The target is a type II toxin-antitoxin system HicB family antitoxin from Chloroflexota.

Target sequence: MELEDYLAVPYVLAFETVQLPDGRWVRRAEYPELPGCYADAESAVEALDRLEVEQVRYLQERLARGEPIPVPRPPLPGRALGAQRLAFARWLVKEGKLSEQLAES

Starting minibinder sequence: QLRIILDFFDFVLRSGKLPETEEEVEELWEKFRREVDYPEEELERAREESVSLVFGFMEEQRSQ

All structures and binding effects here are computed predictions, not experimental findings.

## Step 1: Phe9 and Leu53

The binder takes glutamate in place of Phe9 and tryptophan in place of Leu53. Phe9, on its first helix, lies against the target's Gln84, Arg85 and Phe88, while Leu53, on its third, meets the target's Trp91, Leu92 and Lys97.

What this pair does to predicted binding is weaken it, so the starting design remains the template, the best design so far on which each step builds. The variant cannot be placed reliably on the target. A charge beside Phe88 or crowding at position 53 could be responsible.

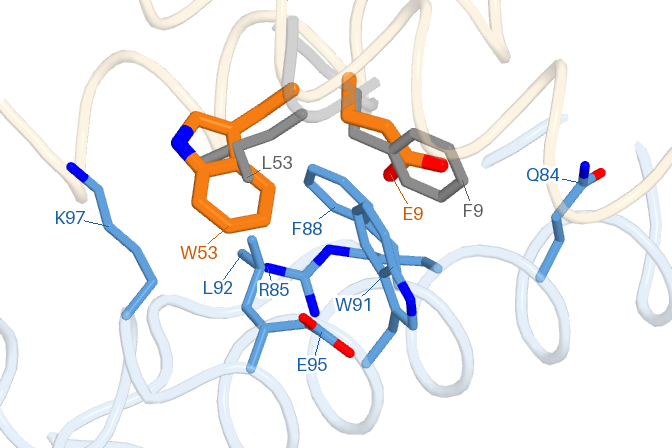
Glutamate in place of Phe9 and tryptophan in place of Leu53, with old side chains gray, new ones orange, and target residues including Phe88 and Trp91 blue. Here and below, any dashes link polar atoms that lie close in one sampled model; only those that persist from model to model count as bonds in the text.

## Step 2: Phe9 and Phe57

Next come leucine in place of Phe9 and isoleucine in place of Phe57. Both rings touch the target's Phe88, and Phe57, on the third helix, also reaches its Ala87 and Trp91.

The binder bearing these replacements is predicted to stick far worse than the template, and they are dropped. Its bound position is uncertain. Both new side chains are hydrophobic, which suggests that ring size or shape matters at one or both sites.

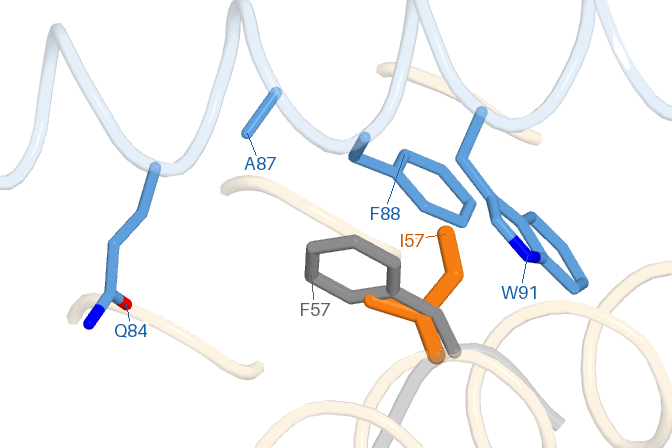
Isoleucine in place of Phe57, laid onto the earlier design's pose beside the target's Ala87, Phe88 and Trp91.

## Step 3: Phe57

Methionine in place of Phe57 changes only the ring that meets the target's Ala87, Phe88 and Trp91.

This variant shows a loss in predicted affinity, so the template stands. No dependable complex emerges, but a flexible chain is probably a poor substitute for a flat ring among the target's aromatic side chains.

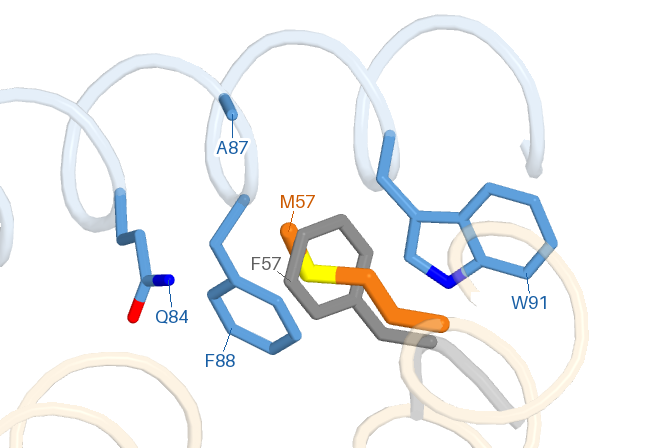
Methionine in place of Phe57, with the target's Ala87, Phe88 and Trp91.

## Step 4: Asp10

On the first helix, tyrosine goes in place of Asp10, which rests against the target's Arg85 and forms a salt bridge with it.

Upon this replacement, the complex is expected to form less readily, and aspartate stays. The tyrosine's contacts are unresolved. Fitting a bulky ring into the space of a short side chain may be the trouble, perhaps compounded by the lost charge pairing.

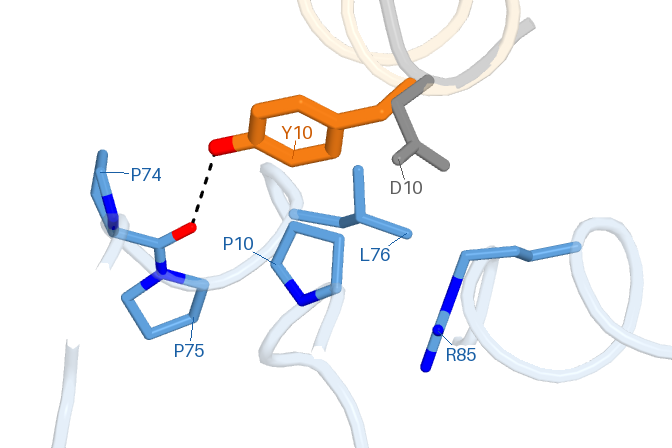
Tyrosine in place of Asp10, near the target's Pro10, Leu76 and Arg85.

## Step 5: Arg14 and Phe57

This step puts valine in place of both Arg14 and Phe57. Arg14 reaches from the first helix to a target loop, hydrogen bonding to the backbone of Pro74 and Pro75 and touching Pro74 and Leu76. Phe57 sits by the target's Phe88 and Trp91.

If you make both replacements, predicted binding goes down sharply, so neither is kept. The variant has no clear placement. Valine probably cannot fill the space of Phe57, in line with step 3, though shortening Arg14 may add to the cost.

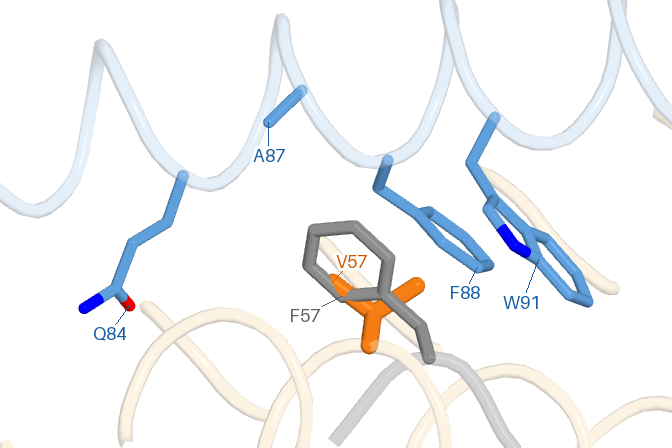
Valine in place of Phe57, with the target's Ala87, Phe88 and Trp91.

## Step 6: Arg14 and Val25

Now the binder has tryptophan in place of Arg14, its link to the target loop's backbone, and threonine in place of Val25, a second-helix residue with no lasting target contact.

Against the template, the pair is predicted to leave binding about unchanged, and it is not carried forward. Trp14 loses the hydrogen bonds but lies along the target's Pro74, Pro75, Leu76 and Pro77, while Thr25 stays out of the interface. Aromatic rings pair well with prolines, which may repay the loss.

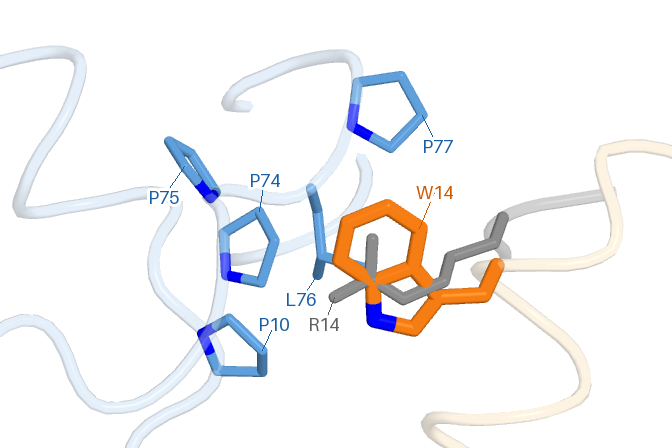
Tryptophan in place of Arg14, beside the target's Pro74, Pro75, Leu76 and Pro77.

## Step 7: Leu13

Proline goes in place of the binder's Leu13, a first-helix residue nestled among the target's Leu76, Leu81, Gln84 and Arg85.

The predicted effect on binding is to weaken it, and leucine stays. There is no trustworthy bound structure to inspect. Proline lacks the backbone hydrogen that a helix relies on, so it likely distorts this stretch of the binder.

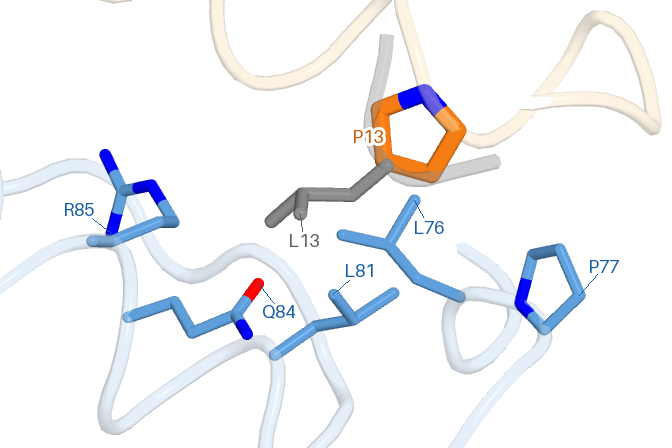
Proline in place of the binder's Leu13, with the target's Leu76, Leu81, Gln84 and Arg85.

## Step 8: Glu60

The third helix receives histidine in place of Glu60, which only grazes the target's Trp91.

The binder bearing histidine is expected to stick about as well as the template, which is retained. His60 settles against Trp91, but this contact may be too peripheral to add much.

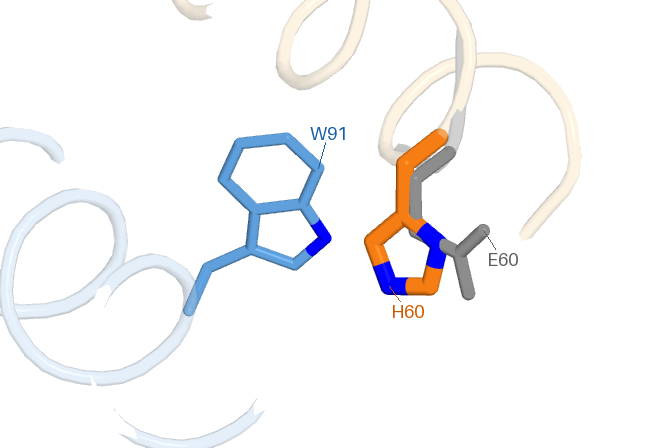
Histidine in place of Glu60, next to the target's Trp91.

## Step 9: Ile5

Here arginine goes in place of Ile5, a first-helix residue that leans on the target's Phe88.

The result is a loss of predicted affinity, and isoleucine stays. Where the variant would sit is unclear. A long, charged side chain probably suits this hydrophobic patch less well than a compact, oily one.

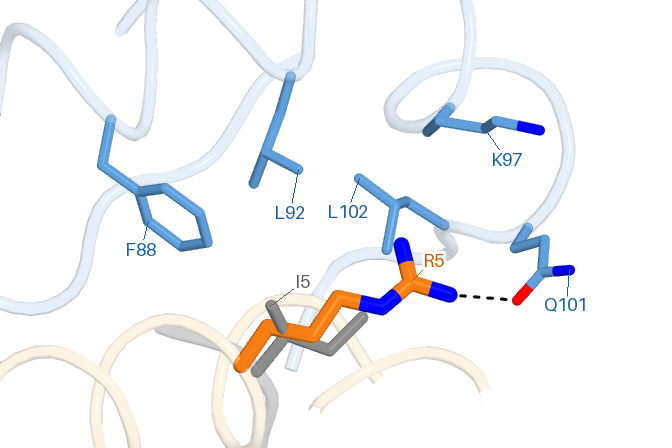
Arginine in place of Ile5, with the target's Phe88, Leu92 and Lys97.

## Step 10: Leu6

One position along, the binder takes phenylalanine in place of Leu6, another neighbor of the target's Phe88.

With this replacement, the modelled complex forms about as readily, and the template is unchanged. Phe6 touches the target's Phe88, Ala89 and Leu92. Elsewhere, the binder's Glu49 gains a salt bridge to the target's Lys97, and binder Glu60 meets target Trp91. The ring seems to fit, but the contacts do not explain why nothing is gained.

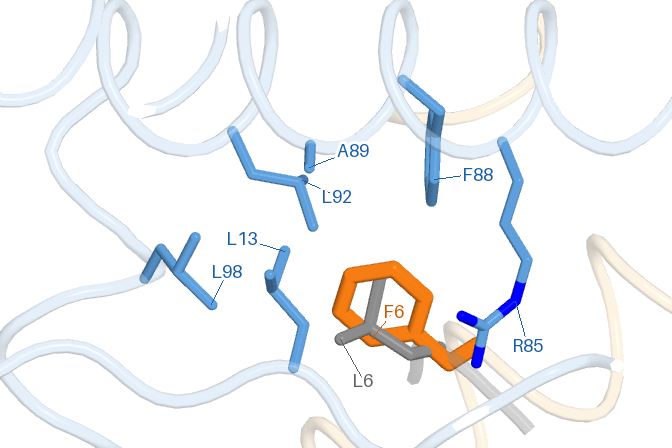
Phenylalanine in place of Leu6, with the target's Phe88, Ala89 and Leu92.

## Step 11: Leu6 and Leu13

This binder carries tyrosine in place of Leu6 and lysine in place of Leu13. The first leucine touches the target's Phe88, and the second its Leu76, Leu81, Gln84 and Arg85.

If you make both replacements, predicted binding roughly stays put, and so does the template. Tyr6 reaches the target's Leu13, Phe15, Arg85, Phe88, Ala89 and Leu92, hydrogen bonding to the backbone of Arg85 and Ala89. Lys13 keeps only the target's Gln84, now with a hydrogen bond.

The binder's Glu49 also pairs with target Lys97, and the backbone of binder Leu53 hydrogen bonds to target Trp91. Meanwhile, the binder's Asp10 fits less closely against target Arg85, and its Arg14 loses the hydrogen bonds to the loop. Gains and losses plausibly cancel.

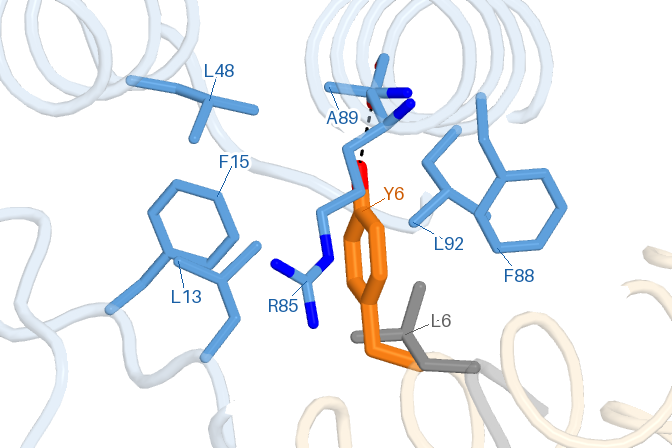
Tyrosine in place of Leu6, with the target's Leu13, Phe15, Arg85, Phe88 and Ala89.

## Step 12: Leu53 and Ser63

Alanine goes in place of both Leu53 and Ser63 on the third helix. Leu53 touches the target's Trp91, Leu92 and Lys97, whereas Ser63 has no consistent target partner.

Against the template, this pair is predicted to make a better binder, and it becomes the new template. Ala53 meets the target's Phe88, while Ala63 remains outside the interface. A smaller residue at 53 may let the helix settle closer, although neither replacement is tested alone and alanine at 63 could help by favoring a helix.

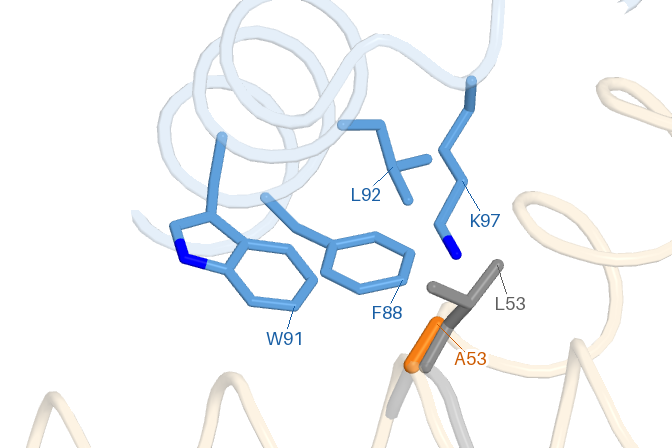
Alanine in place of Leu53, with the target's Phe88, Trp91, Leu92 and Lys97.

## Step 13: Leu6 and Glu49

The new template receives aspartate in place of Leu6 and isoleucine in place of Glu49. Leu6 now touches the target's Leu13 and Phe88, and Glu49, on the third helix, sits near the target's similarly charged Glu100.

The variant shows a large loss in predicted affinity and is set aside. Its contacts cannot be assigned reliably. Burying aspartate among hydrophobic residues is the likelier cause, but the two effects cannot be separated.

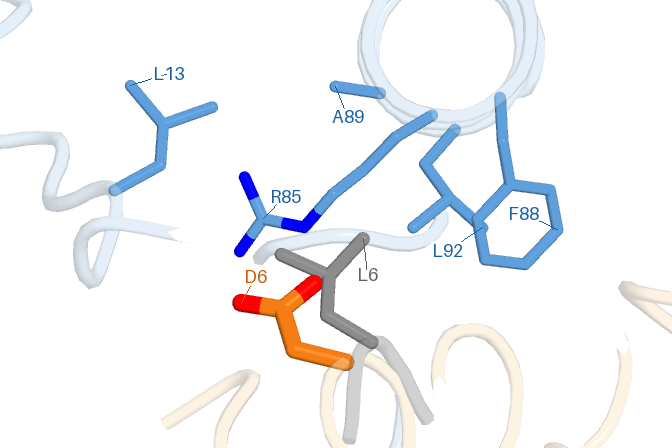
Aspartate in place of Leu6, with the target's Leu13, Phe88 and Leu92.

## Step 14: Asp10 and Glu60

Next are valine in place of Asp10, the salt bridge partner of the target's Arg85, and isoleucine in place of Glu60, which brushes the target's Trp91.

Upon these replacements, the complex is predicted to form about as readily, and neither is adopted. Val10 touches the target's Pro10 and Arg85, Ile60 rests on its Trp91, and the binder's Arg14 loses a hydrogen bond to target Pro75. The salt bridge appears dispensable here, perhaps because new hydrophobic contacts compensate.

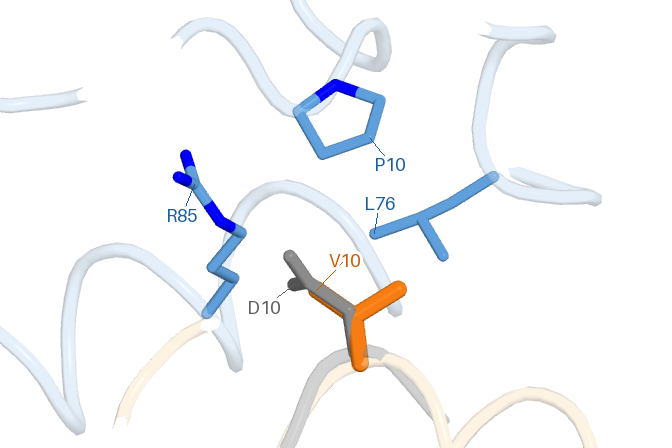
Valine in place of Asp10, with the target's Pro10, Leu76 and Arg85.

## Step 15: Arg14

Tyrosine goes in place of Arg14, which touches the target's Leu76 and hydrogen bonds to the backbone of its Pro74 and Pro75.

Make this replacement and computed binding stays about level, so the template keeps arginine. Tyr14 contacts the target's Pro10, Pro74 and Leu76 and preserves the bond to Pro74. That may offset losses elsewhere, as binder Leu6 parts from target Leu13 and binder Leu13 from target Gln84.

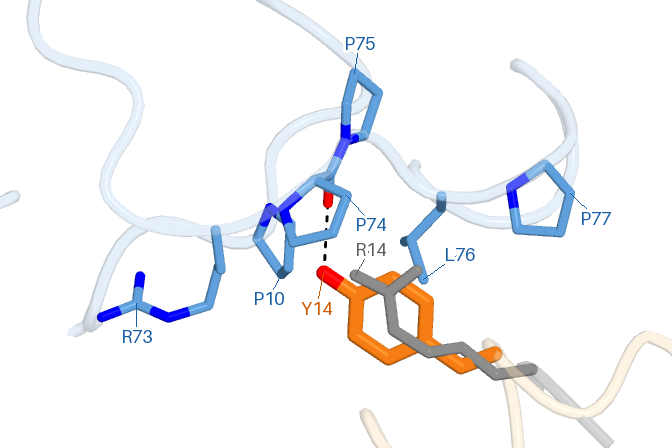
Tyrosine in place of Arg14, with the target's Pro10, Pro74, Pro75 and Leu76.

## Step 16: Leu6

The binder now takes methionine in place of Leu6, which lies against the target's Leu13 and Phe88.

This is predicted to make a far better binder than the template, and the variant takes over that role. Met6 touches the target's Arg85, Phe88 and Ala89. Its unbranched, flexible chain may follow the target helix more comfortably than leucine or a rigid ring. The gain comes even though the binder's Arg3 now approaches another positive charge, the target's Arg73.

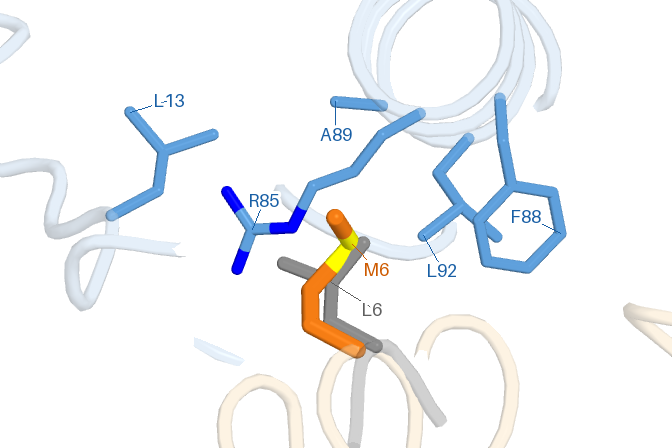
Methionine in place of Leu6, with the target's Arg85, Phe88 and Ala89.

## Step 17: Ser52

Aspartate goes in place of Ser52, a third-helix residue with no persistent target contact.

What this does to predicted binding is leave it about as is, and serine stays. Asp52 finds no target partner either, which is probably why the added charge matters little.

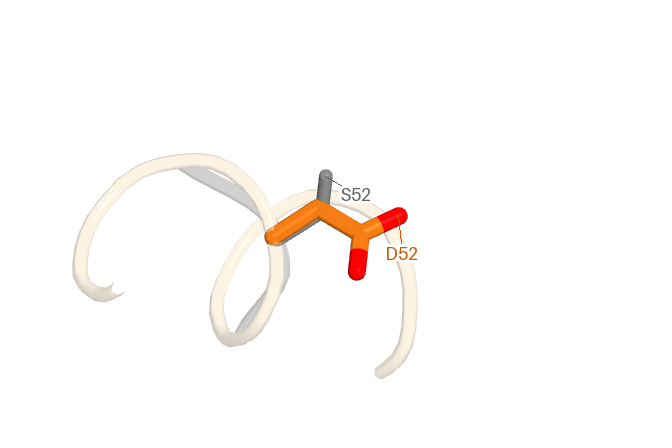
Aspartate in place of Ser52, with no target residue close enough to draw.

## Step 18: Arg14

Tyrosine in place of Arg14 returns, this time alongside Met6. The arginine still touches the target's Leu76 and bonds to the backbone of its Pro74 and Pro75.

The binder bearing tyrosine is predicted to stick worse than the template, so arginine remains. Tyr14 makes the same contacts as in step 15. Elsewhere, binder Arg3 leaves the target's Val12 and Arg73, and binder Leu13 leaves target Gln84. The binder's Glu60 hydrogen bonds to target Trp91 but nears the target's negatively charged Glu95. Tyrosine's own contacts do not explain the different outcome, which may reflect these wider shifts.

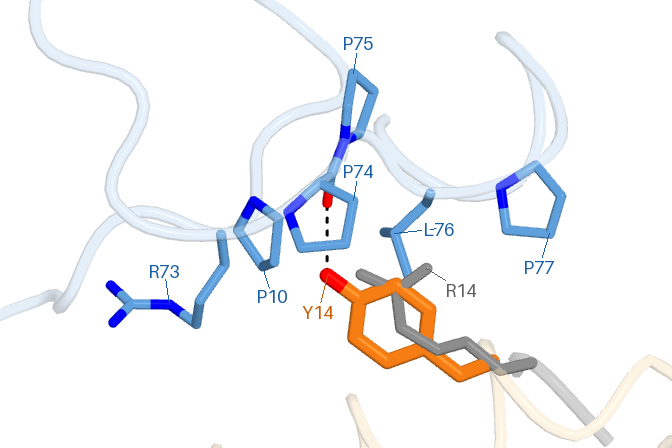
Tyrosine in place of Arg14, beside the target's Pro10, Arg73, Pro74 and Leu76.

## What the target wants

The best design comes from step 16 and is predicted to bind far better than the start, with a confidently modelled interface. It carries methionine in place of Leu6 and alanine in place of both Leu53 and Ser63.

Final sequence: QLRIIMDFFDFVLRSGKLPETEEEVEELWEKFRREVDYPEEELERAREESVSAVFGFMEEQRAQ

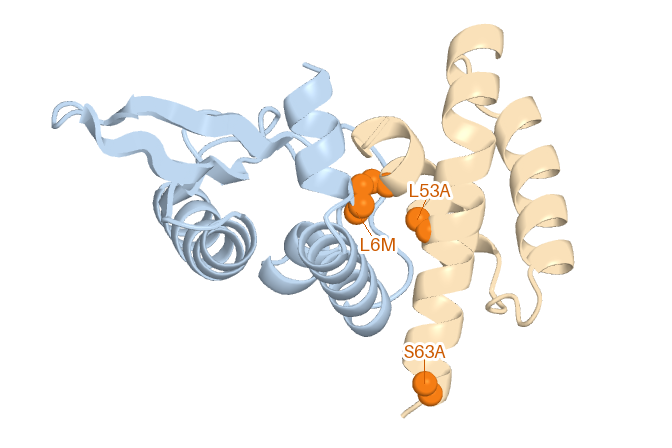
The whole final complex, with the target pale blue, the binder pale orange and the side chains that differ from the start as orange spheres.

The predictions favor a binder that surrounds the target's Phe88 with hydrophobic side chains: Ile5, Met6 and Phe9 from the first helix, and Ala53, Val54 and Phe57 from the third. Methionine is the best residue tried at 6, and phenylalanine at 57, where it also meets the target's Trp91. A ring at 9 and a small residue at 53 look preferable too, though that evidence comes from paired replacements.

Further along the first helix, the binder's Leu13 sits by the target's Leu76 and Leu81, Asp10 pairs with the target's Arg85, and Arg14 holds the backbone of the target's proline-rich loop. These sites allow some variation, but arginine is the safest choice at 14 once Met6 is present.

The predictions argue against charges at binder positions 5, 6 and 9, most directly at 5. They also disfavor a bulky ring at 10, proline at 13 and giving up the aromatic ring at 57.